# Designing a minibinder against a Hyphomicrobiales helix-turn-helix protein

Target, a helix-turn-helix protein from Hyphomicrobiales (possibly one domain of it): MPKSLYTERHKAIAAMIAKTRRDNGFTQVHVAESMGGGWSQPIIASIERGGRRLDLVELIKLADIIQLDLHELIDHLRTIPDE

Starting minibinder: DFDVKDAKELIAKLKKPLARFEKKAAEAKAAGDKKRMKELIEAVDDTNYLIATLESMIKSAEAKGSGGGFSEAEKAEVAKQHKKVQKAVKKLLN

Computed backbone of the complex, before any changes:
């Protein structure tokens, strides 16, 4: 099995972030600026490709910025096997 | 034949279509044209990513004393990203 960054749940988080951000009209640069120091457009791009882990605090802040419903995210992830 | 001077010139040339994509994205959002807004947001993302790639390549090359040039992998990646941006310019900016 590849590293944990390639699990189906990690891919789903990345895809849902990208879709929600675009659906709500936010650019990657805007999101990076809203996240604050240490964040850049390439970092957001890497997250959206499943190439960078998000801890829970980062995920909550990012979800607030892009208007992603965390309950919907969690419900979706629970439909994906954790094997 | 694609060198640091070419990369800097390309960054400068990308700023005009970037600004046009941004303006049109805001206009599409205000008009409620969600499909067009999303296409323009993606074009902004792709353009900024190309600029960031070029800036990273320039920084690396200048740290080596500018005699190193760009690798074949770097040049291929720029070409791929640039083609994507050019397609967006043609489709979205006429």
């Amino acid at each position: 099995m590849p590293k944990s960054l390639y699990t189906e749940r990690h891919k789903a988080i990345a895809a849902m972030i990208a879709k929600t951000r675009r659906d709500n009209g936010f650019t990657q640069v805007h999101v990076a600026e809203s996240m604050g120091g240490g964040w850049s457009q390439p970092i957001i791009a890497s997250i959206e490709r499943g190439g960078r882990r998000l801890d829970l605090v980062e995920l909550i802040k990012l979800a607030d910025i892009i208007q992603l419903d965390l309950h919907e995210l969690i419900d979706h992830l629970r439909t994906i096997p954790d094997e | 034949d694609f060198d640091v001077k070419d990369a800097k010139e390309l960054i400068a040339k990308l700023k005009k279509p970037l600004a046009r994509f941004e303006k049109k994205a805001a206009e599409a959002k205000a008009a409620g044209d969600k499909k067009r807004m999303k296409e323009l947001i993606e074009a902004v993302d792709d353009t900024n990513y190309l600029i960031a790639t070029l800036e990273s390549m320039i920084k690396s090359a200048e740290a080596k004393g500018s005699g190193g040039g760009f690798s074949e992998a770097e040049k291929a990646e720029v070409a791929k990203q640039h083609k994507k941006v050019q397609k967006a310019v043609k489709k979205l900016l006429n």

All structures and changes in binding described here were predicted by computer, and none was measured in the lab.

## Helix 2 and the target's R22 to T27 stretch

The first mutant combined K29D and K38Q. Binder K29, on helix 1, only grazed target N24, while K38, on helix 2, lay against target R22 and D23 and formed a salt bridge with D23. The pair was predicted to be neutral, and the starting sequence remained the working design. D29 made no lasting contact, but Q38 stayed against target D23 and hydrogen-bonded to it. Further along, binder Y49 gained a backbone hydrogen bond to target Q41 as binder N48 lost touch with that residue. A neutral hydrogen bond may have been an adequate substitute for the salt bridge.

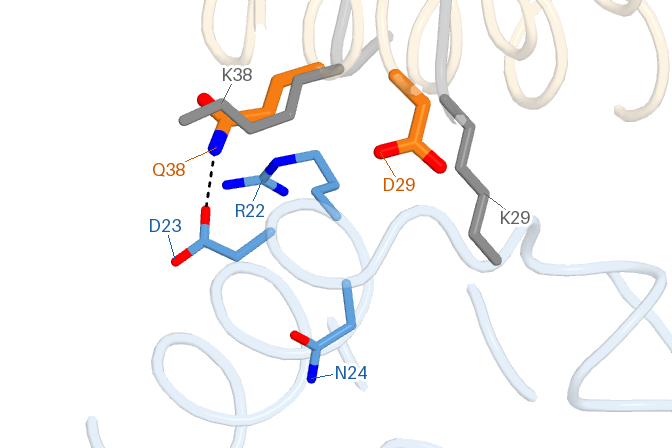
K38Q and K29D near target R22, D23 and N24, with old side chains in gray, new ones in orange and target residues in blue. Throughout, dashed lines are the polar contacts of just the one model drawn; a bond that most other predictions lack is treated as absent in the text.

I41D changed the helix 2 isoleucine that rested on G25 and T27 in a target loop. Predicted affinity was far lower, and the mutation was dropped. The mutant could not be placed on the target with confidence, so there were no new contacts to read. Glycine leaves its backbone exposed for a nonpolar side chain to cover, and an aspartate there would probably have to shed water with little in return.

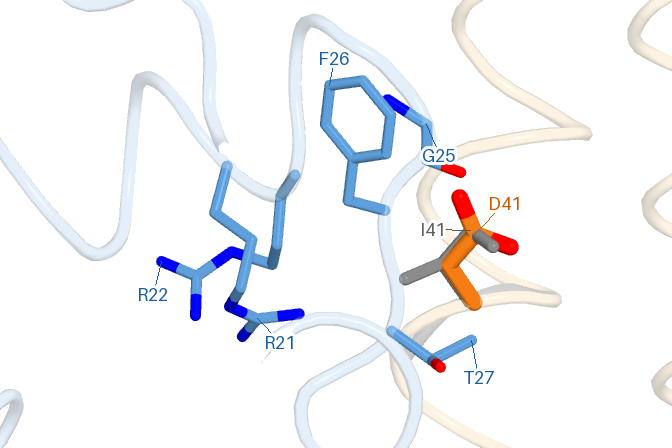
I41D superposed on the earlier design's pose, with target R21, R22, G25, F26 and T27.

I41T was paired with Y49T, which replaced a tyrosine lying across target Q41, P42 and A45. The modelled interface deteriorated, and neither mutation was kept. Binder T41 still reached target T27 but no longer G25, and T49 traded the tyrosine's broad contact for a hydrogen bond to target Q41. Binder M37 picked up target N24, while binder D45 lost its backbone hydrogen bond to target Q41. Both threonines offered less nonpolar surface than the residues they replaced, a plausible cause that could not be apportioned between them.

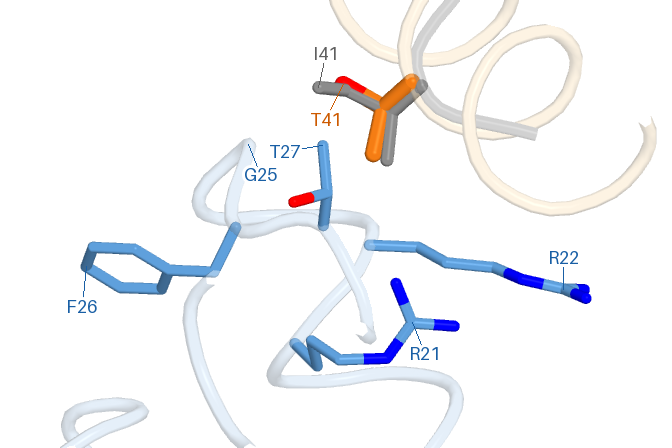
I41T beside target R21, R22, G25, F26 and T27.

## Binder position 45, opposite target R21 and Q28

D45H altered an aspartate in the middle of the binding face. Binder D45 formed a salt bridge with target R21, sat against Q28 and hydrogen-bonded to its backbone, and used its own backbone to bond to target Q41. The mutation was predicted to be strongly deleterious and was discarded. No reliable binding mode emerged. Histidine is bulkier and mostly uncharged, so it probably could not match a small carboxylate that both pairs with an arginine and accepts a backbone hydrogen bond.

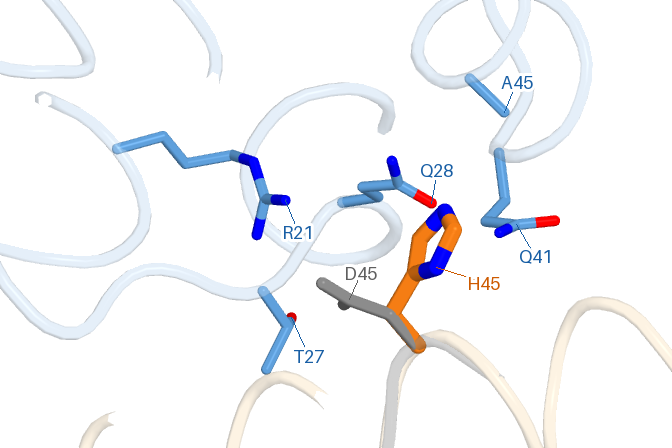
D45H superposed on the earlier design's pose, with target R21, T27, Q28, Q41 and A45.

Another mutant carried I41D and D45W, changing both the isoleucine over target G25 and T27 and the aspartate paired with target R21. Computed binding went down sharply, leaving the working design unchanged. The position of the binder was uncertain. I41D had done comparable damage alone, so this said little about the tryptophan, although a large uncharged ring seemed a poor partner for the polar groups around position 45.

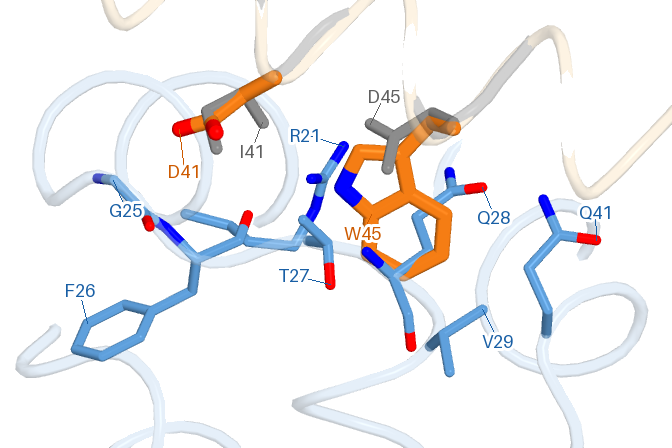
D45W and I41D superposed on the earlier design's pose, with target R21, G25, F26, T27, Q28, V29 and Q41.

M37Q replaced a methionine touching target G25, and in the same mutant D45Y replaced the aspartate bound to target R21 and Q28. This combination ranked far lower and was set aside. It yielded no trustworthy model of the complex. Loss of the carboxylate was the likelier cause given the D45H result, but a contribution from Q37 could not be excluded.

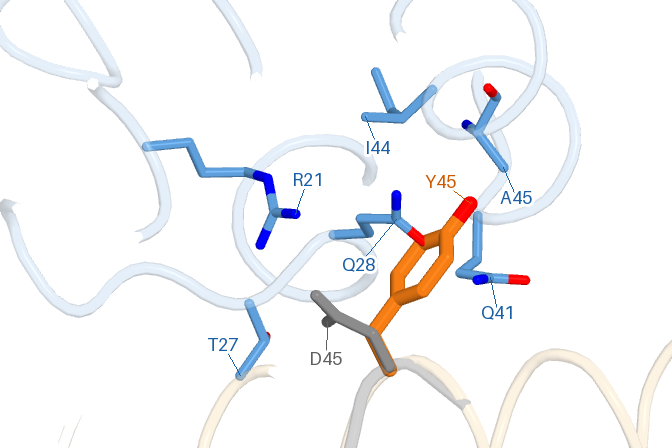
D45Y superposed on the earlier design's pose, with target R21, T27, Q28, Q41, I44 and A45.

D45H was then combined with Y49K, altering the partner of target R21 along with the ring that covered target Q41, P42 and A45. Predicted affinity fell steeply, and the starting sequence stayed in place. The model did not settle on a dependable arrangement. The lysine evidently did not rescue H45, and its positive charge may have been unwelcome near target R49, though the histidine alone could account for the result.

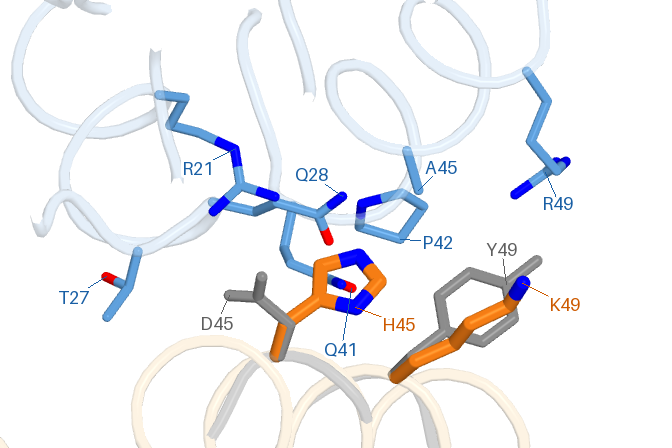
D45H and Y49K superposed on the earlier design's pose, with target R21, T27, Q28, Q41, P42, A45 and R49.

## The edges of the binding face

M37N and N48G shortened two helix 2 side chains, the methionine against target G25 and the asparagine against target V29 and Q41. Computed binding was essentially unchanged, and the mutations were not adopted. Binder N37 only brushed target G25, and G48 was scarcely in reach of target Q41. Binder K38 also lost its close packing with target D23, while Y49 gained a backbone hydrogen bond to target Q41. The original side chains at 37 and 48 therefore appeared to contribute little.

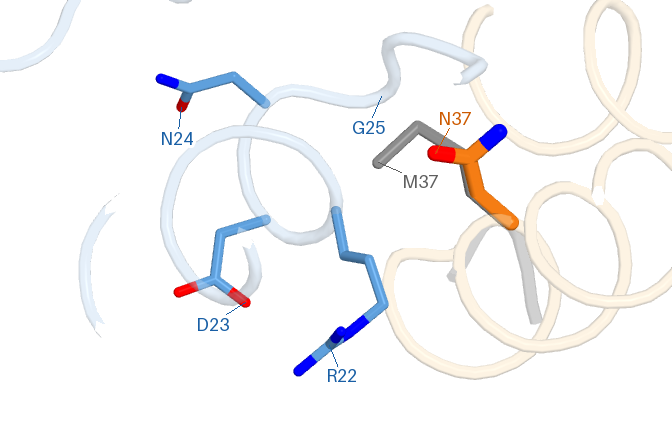
M37N beside target R22, D23, N24 and G25.

E42D removed one methylene from a helix 2 glutamate that had no persistent contact with the target. It was predicted to be beneficial, and this mutant became the working design. Binder D42 lay against target R22 and formed a salt bridge with it, and the neighbouring I41 extended its contact to target F26. Since the charge was the same, the gain probably came from geometry, with the shorter, less flexible side chain holding its carboxylate where the arginine could meet it.

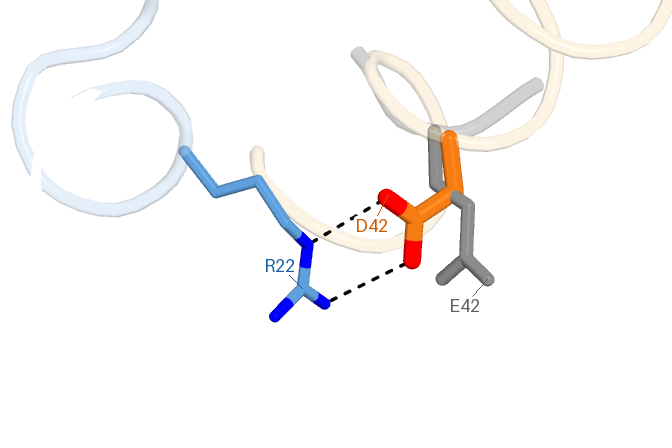
E42D with target R22.

A25F on helix 1 was tested together with K80S on helix 3. Neither original residue engaged the target. The modelled interface improved, and both mutations joined D42 in the working design. Binder F25 settled onto target G25 and T27, whereas S80 remained out of contact. Binder K29 now lay against target G25 and hydrogen-bonded to its backbone, I41 reached target R22, and N48 let go of target Q41. The ring plausibly drew helix 1 into the interface by covering loop surface that alanine could not reach, although neither mutation was tested separately.

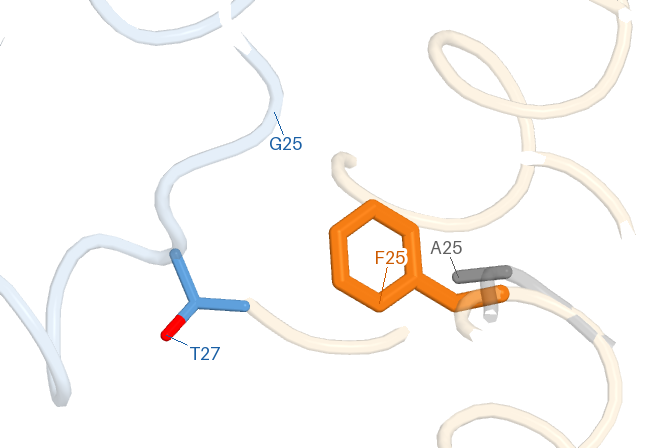
A25F with target G25 and T27.

## Across the face, from the G25 loop to target P42

D45T and A52L changed the aspartate bonded to target R21, Q28 and Q41 and an alanine that, in the working design, touched target P42. The mutant ranked much lower and was not carried forward. Its placement on the target was unreliable. Threonine is small but uncharged, which suggested that avoiding bulk at position 45 was not enough, though the leucine might also have crowded the proline.

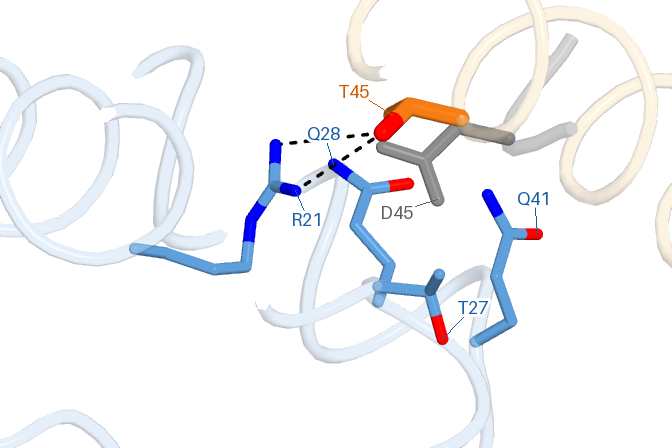
D45T superposed on the earlier design's pose, with target R21, T27, Q28 and Q41.

Y49L exchanged the tyrosine that covered target Q41, P42 and A45 and by now made a backbone hydrogen bond to Q41. The change was predicted to be neutral, so the working design kept its tyrosine. Binder L49 preserved all of those interactions, although binder V44 lost contact with target T27. This patch seemed to need a sizeable nonpolar side chain, with no particular requirement for the ring or its hydroxyl.

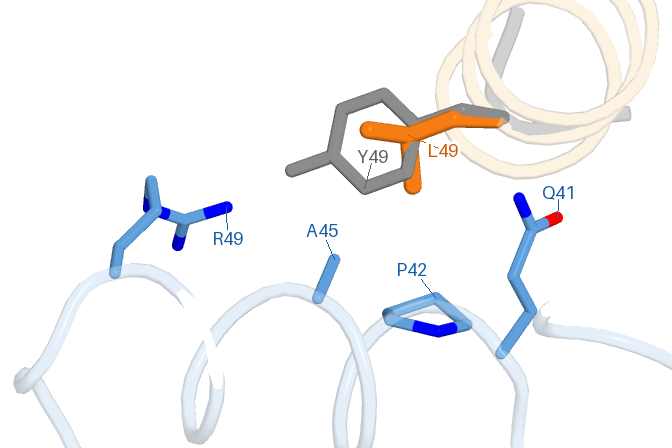
Y49L with target Q41, P42, A45 and R49.

F25A and D42E restored two starting residues, removing the ring on target G25 and T27 and lengthening the acid paired with target R22. Computed binding went down by a wide margin, and F25 and D42 were retained. Neither A25 nor E42 held on to the target. Binder K29 also lost its hydrogen bond and packing with target G25, and I41 withdrew from target R22. Because S80 was still present, it apparently could not sustain the earlier gains by itself, which supported the joint importance of F25 and D42.

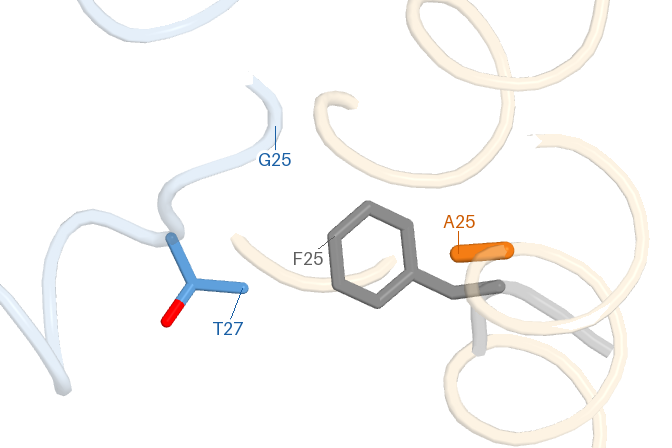
F25A with target G25 and T27.

A76K placed a lysine on helix 3, where the alanine had not been touching the target. Predicted affinity stayed about level, and the mutation was left out. Binder K76 found no partner either, so the added length and charge were presumably too far from the interface to matter.

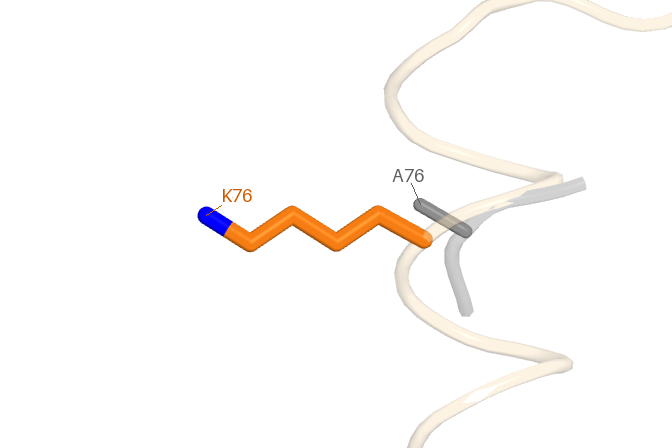
A76K, with no target residue close enough to be drawn.

I41E came with A52Q. Binder I41 now contacted target R22, G25, F26 and T27, and A52 rested on target P42. The modelled interface deteriorated severely, and both mutations were rejected. No credible docking was obtained. As with I41D, an acid on the target loop was a likely cause, even with R22 nearby, but the effect of the glutamine could not be separated from it.

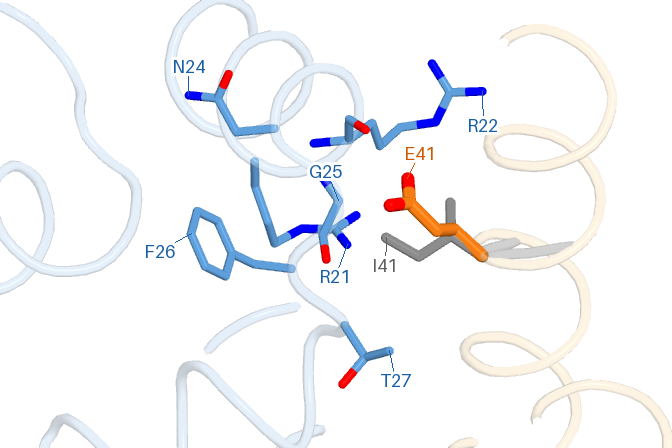
I41E superposed on the earlier design's pose, with target R21, R22, N24, G25, F26 and T27.

Y49D put an aspartate in place of the tyrosine spanning target Q41, P42 and A45. It was predicted to be highly deleterious, and Y49 was kept. Binder D49 made no stable contact, and the rest of the interface shifted. Binder D45 gained a salt bridge with target R22 and N48 regained target Q41, but K29 and M37 no longer rested on target G25, and K38 lost its salt bridge with target D23. Set beside Y49L, this suggested that nonpolar cover of the proline and alanine helped to hold the whole binder in position.

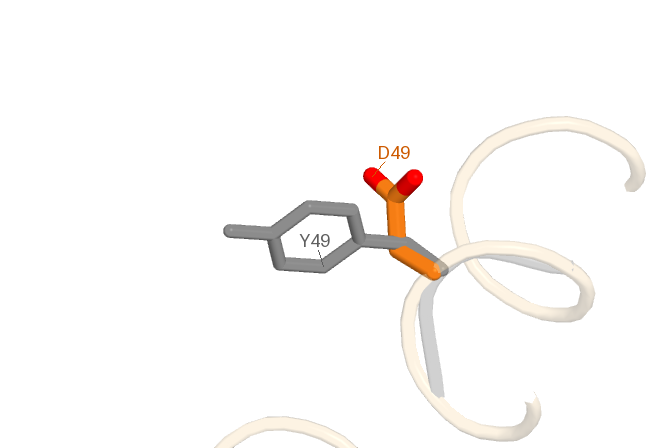
Y49D, with the earlier binder superposed on the new pose and no target residue close enough to be drawn.

D45N and Y49R replaced the carboxylate paired with target R21 and the ring lying on target Q41, P42 and A45. This mutant ranked far below the working design and was not taken up. Its binding mode could not be established. Asparagine has nearly the shape of aspartate without its charge, which pointed again to the salt bridge. However, the new arginine also brought positive charge to a largely nonpolar patch near target R49, and either change could have been responsible.

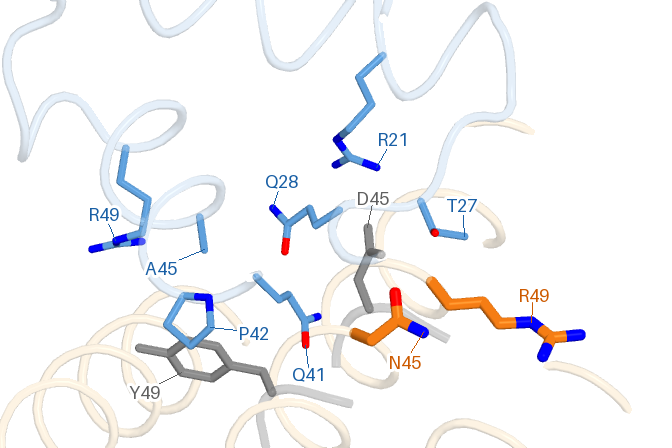
D45N and Y49R superposed on the earlier design's pose, with target R21, T27, Q28, Q41, P42, A45 and R49.

## The complete interface

The best design carried A25F, E42D and K80S. It ranked far higher than the starting design, and its interface was predicted with confidence.

Final sequence: DFDVKDAKELIAKLKKPLARFEKKFAEAKAAGDKKRMKELIDAVDDTNYLIATLESMIKSAEAKGSGGGFSEAEKAEVASQHKKVQKAVKKLLN

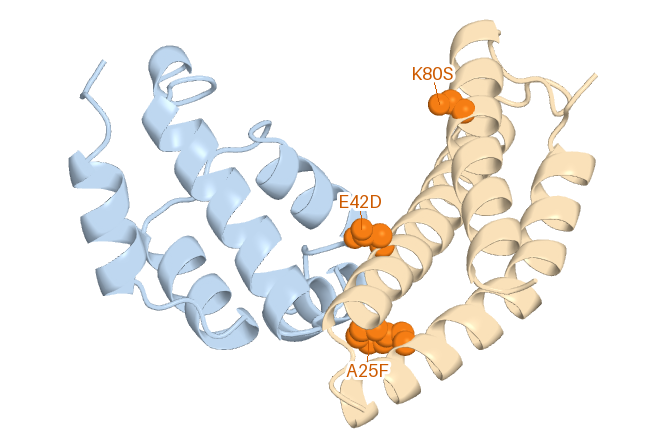
The whole final complex, with the target in pale blue, the binder in pale orange and the side chains that differ from the start as orange spheres.

The predictions favored a binding face built on helix 2, with two short acids meeting target arginines. Binder D45 paired with target R21 and the Q28 backbone, and every mutant lacking it had much lower predicted affinity, though only histidine was tested alone. At binder position 42, aspartate was favored over glutamate as the partner of target R22.

The predictions also favored nonpolar cover on either side of these acids. The target's G25 to T27 loop was best served by isoleucine at binder position 41, joined from helix 1 by F25, which arrived together with K80S and was accompanied by a hydrogen bond from K29 to the loop's backbone. The patch formed by target Q41, P42 and A45 accepted tyrosine or leucine at binder position 49. Binder positions 29, 37, 38, 48 and 76 tolerated the substitutions made in the neutral mutants, while the need for alanine at 52 remained unresolved. The changes to avoid, according to the predictions, were loss of the carboxylate at binder position 45 and charged or small polar side chains at binder positions 41 and 49.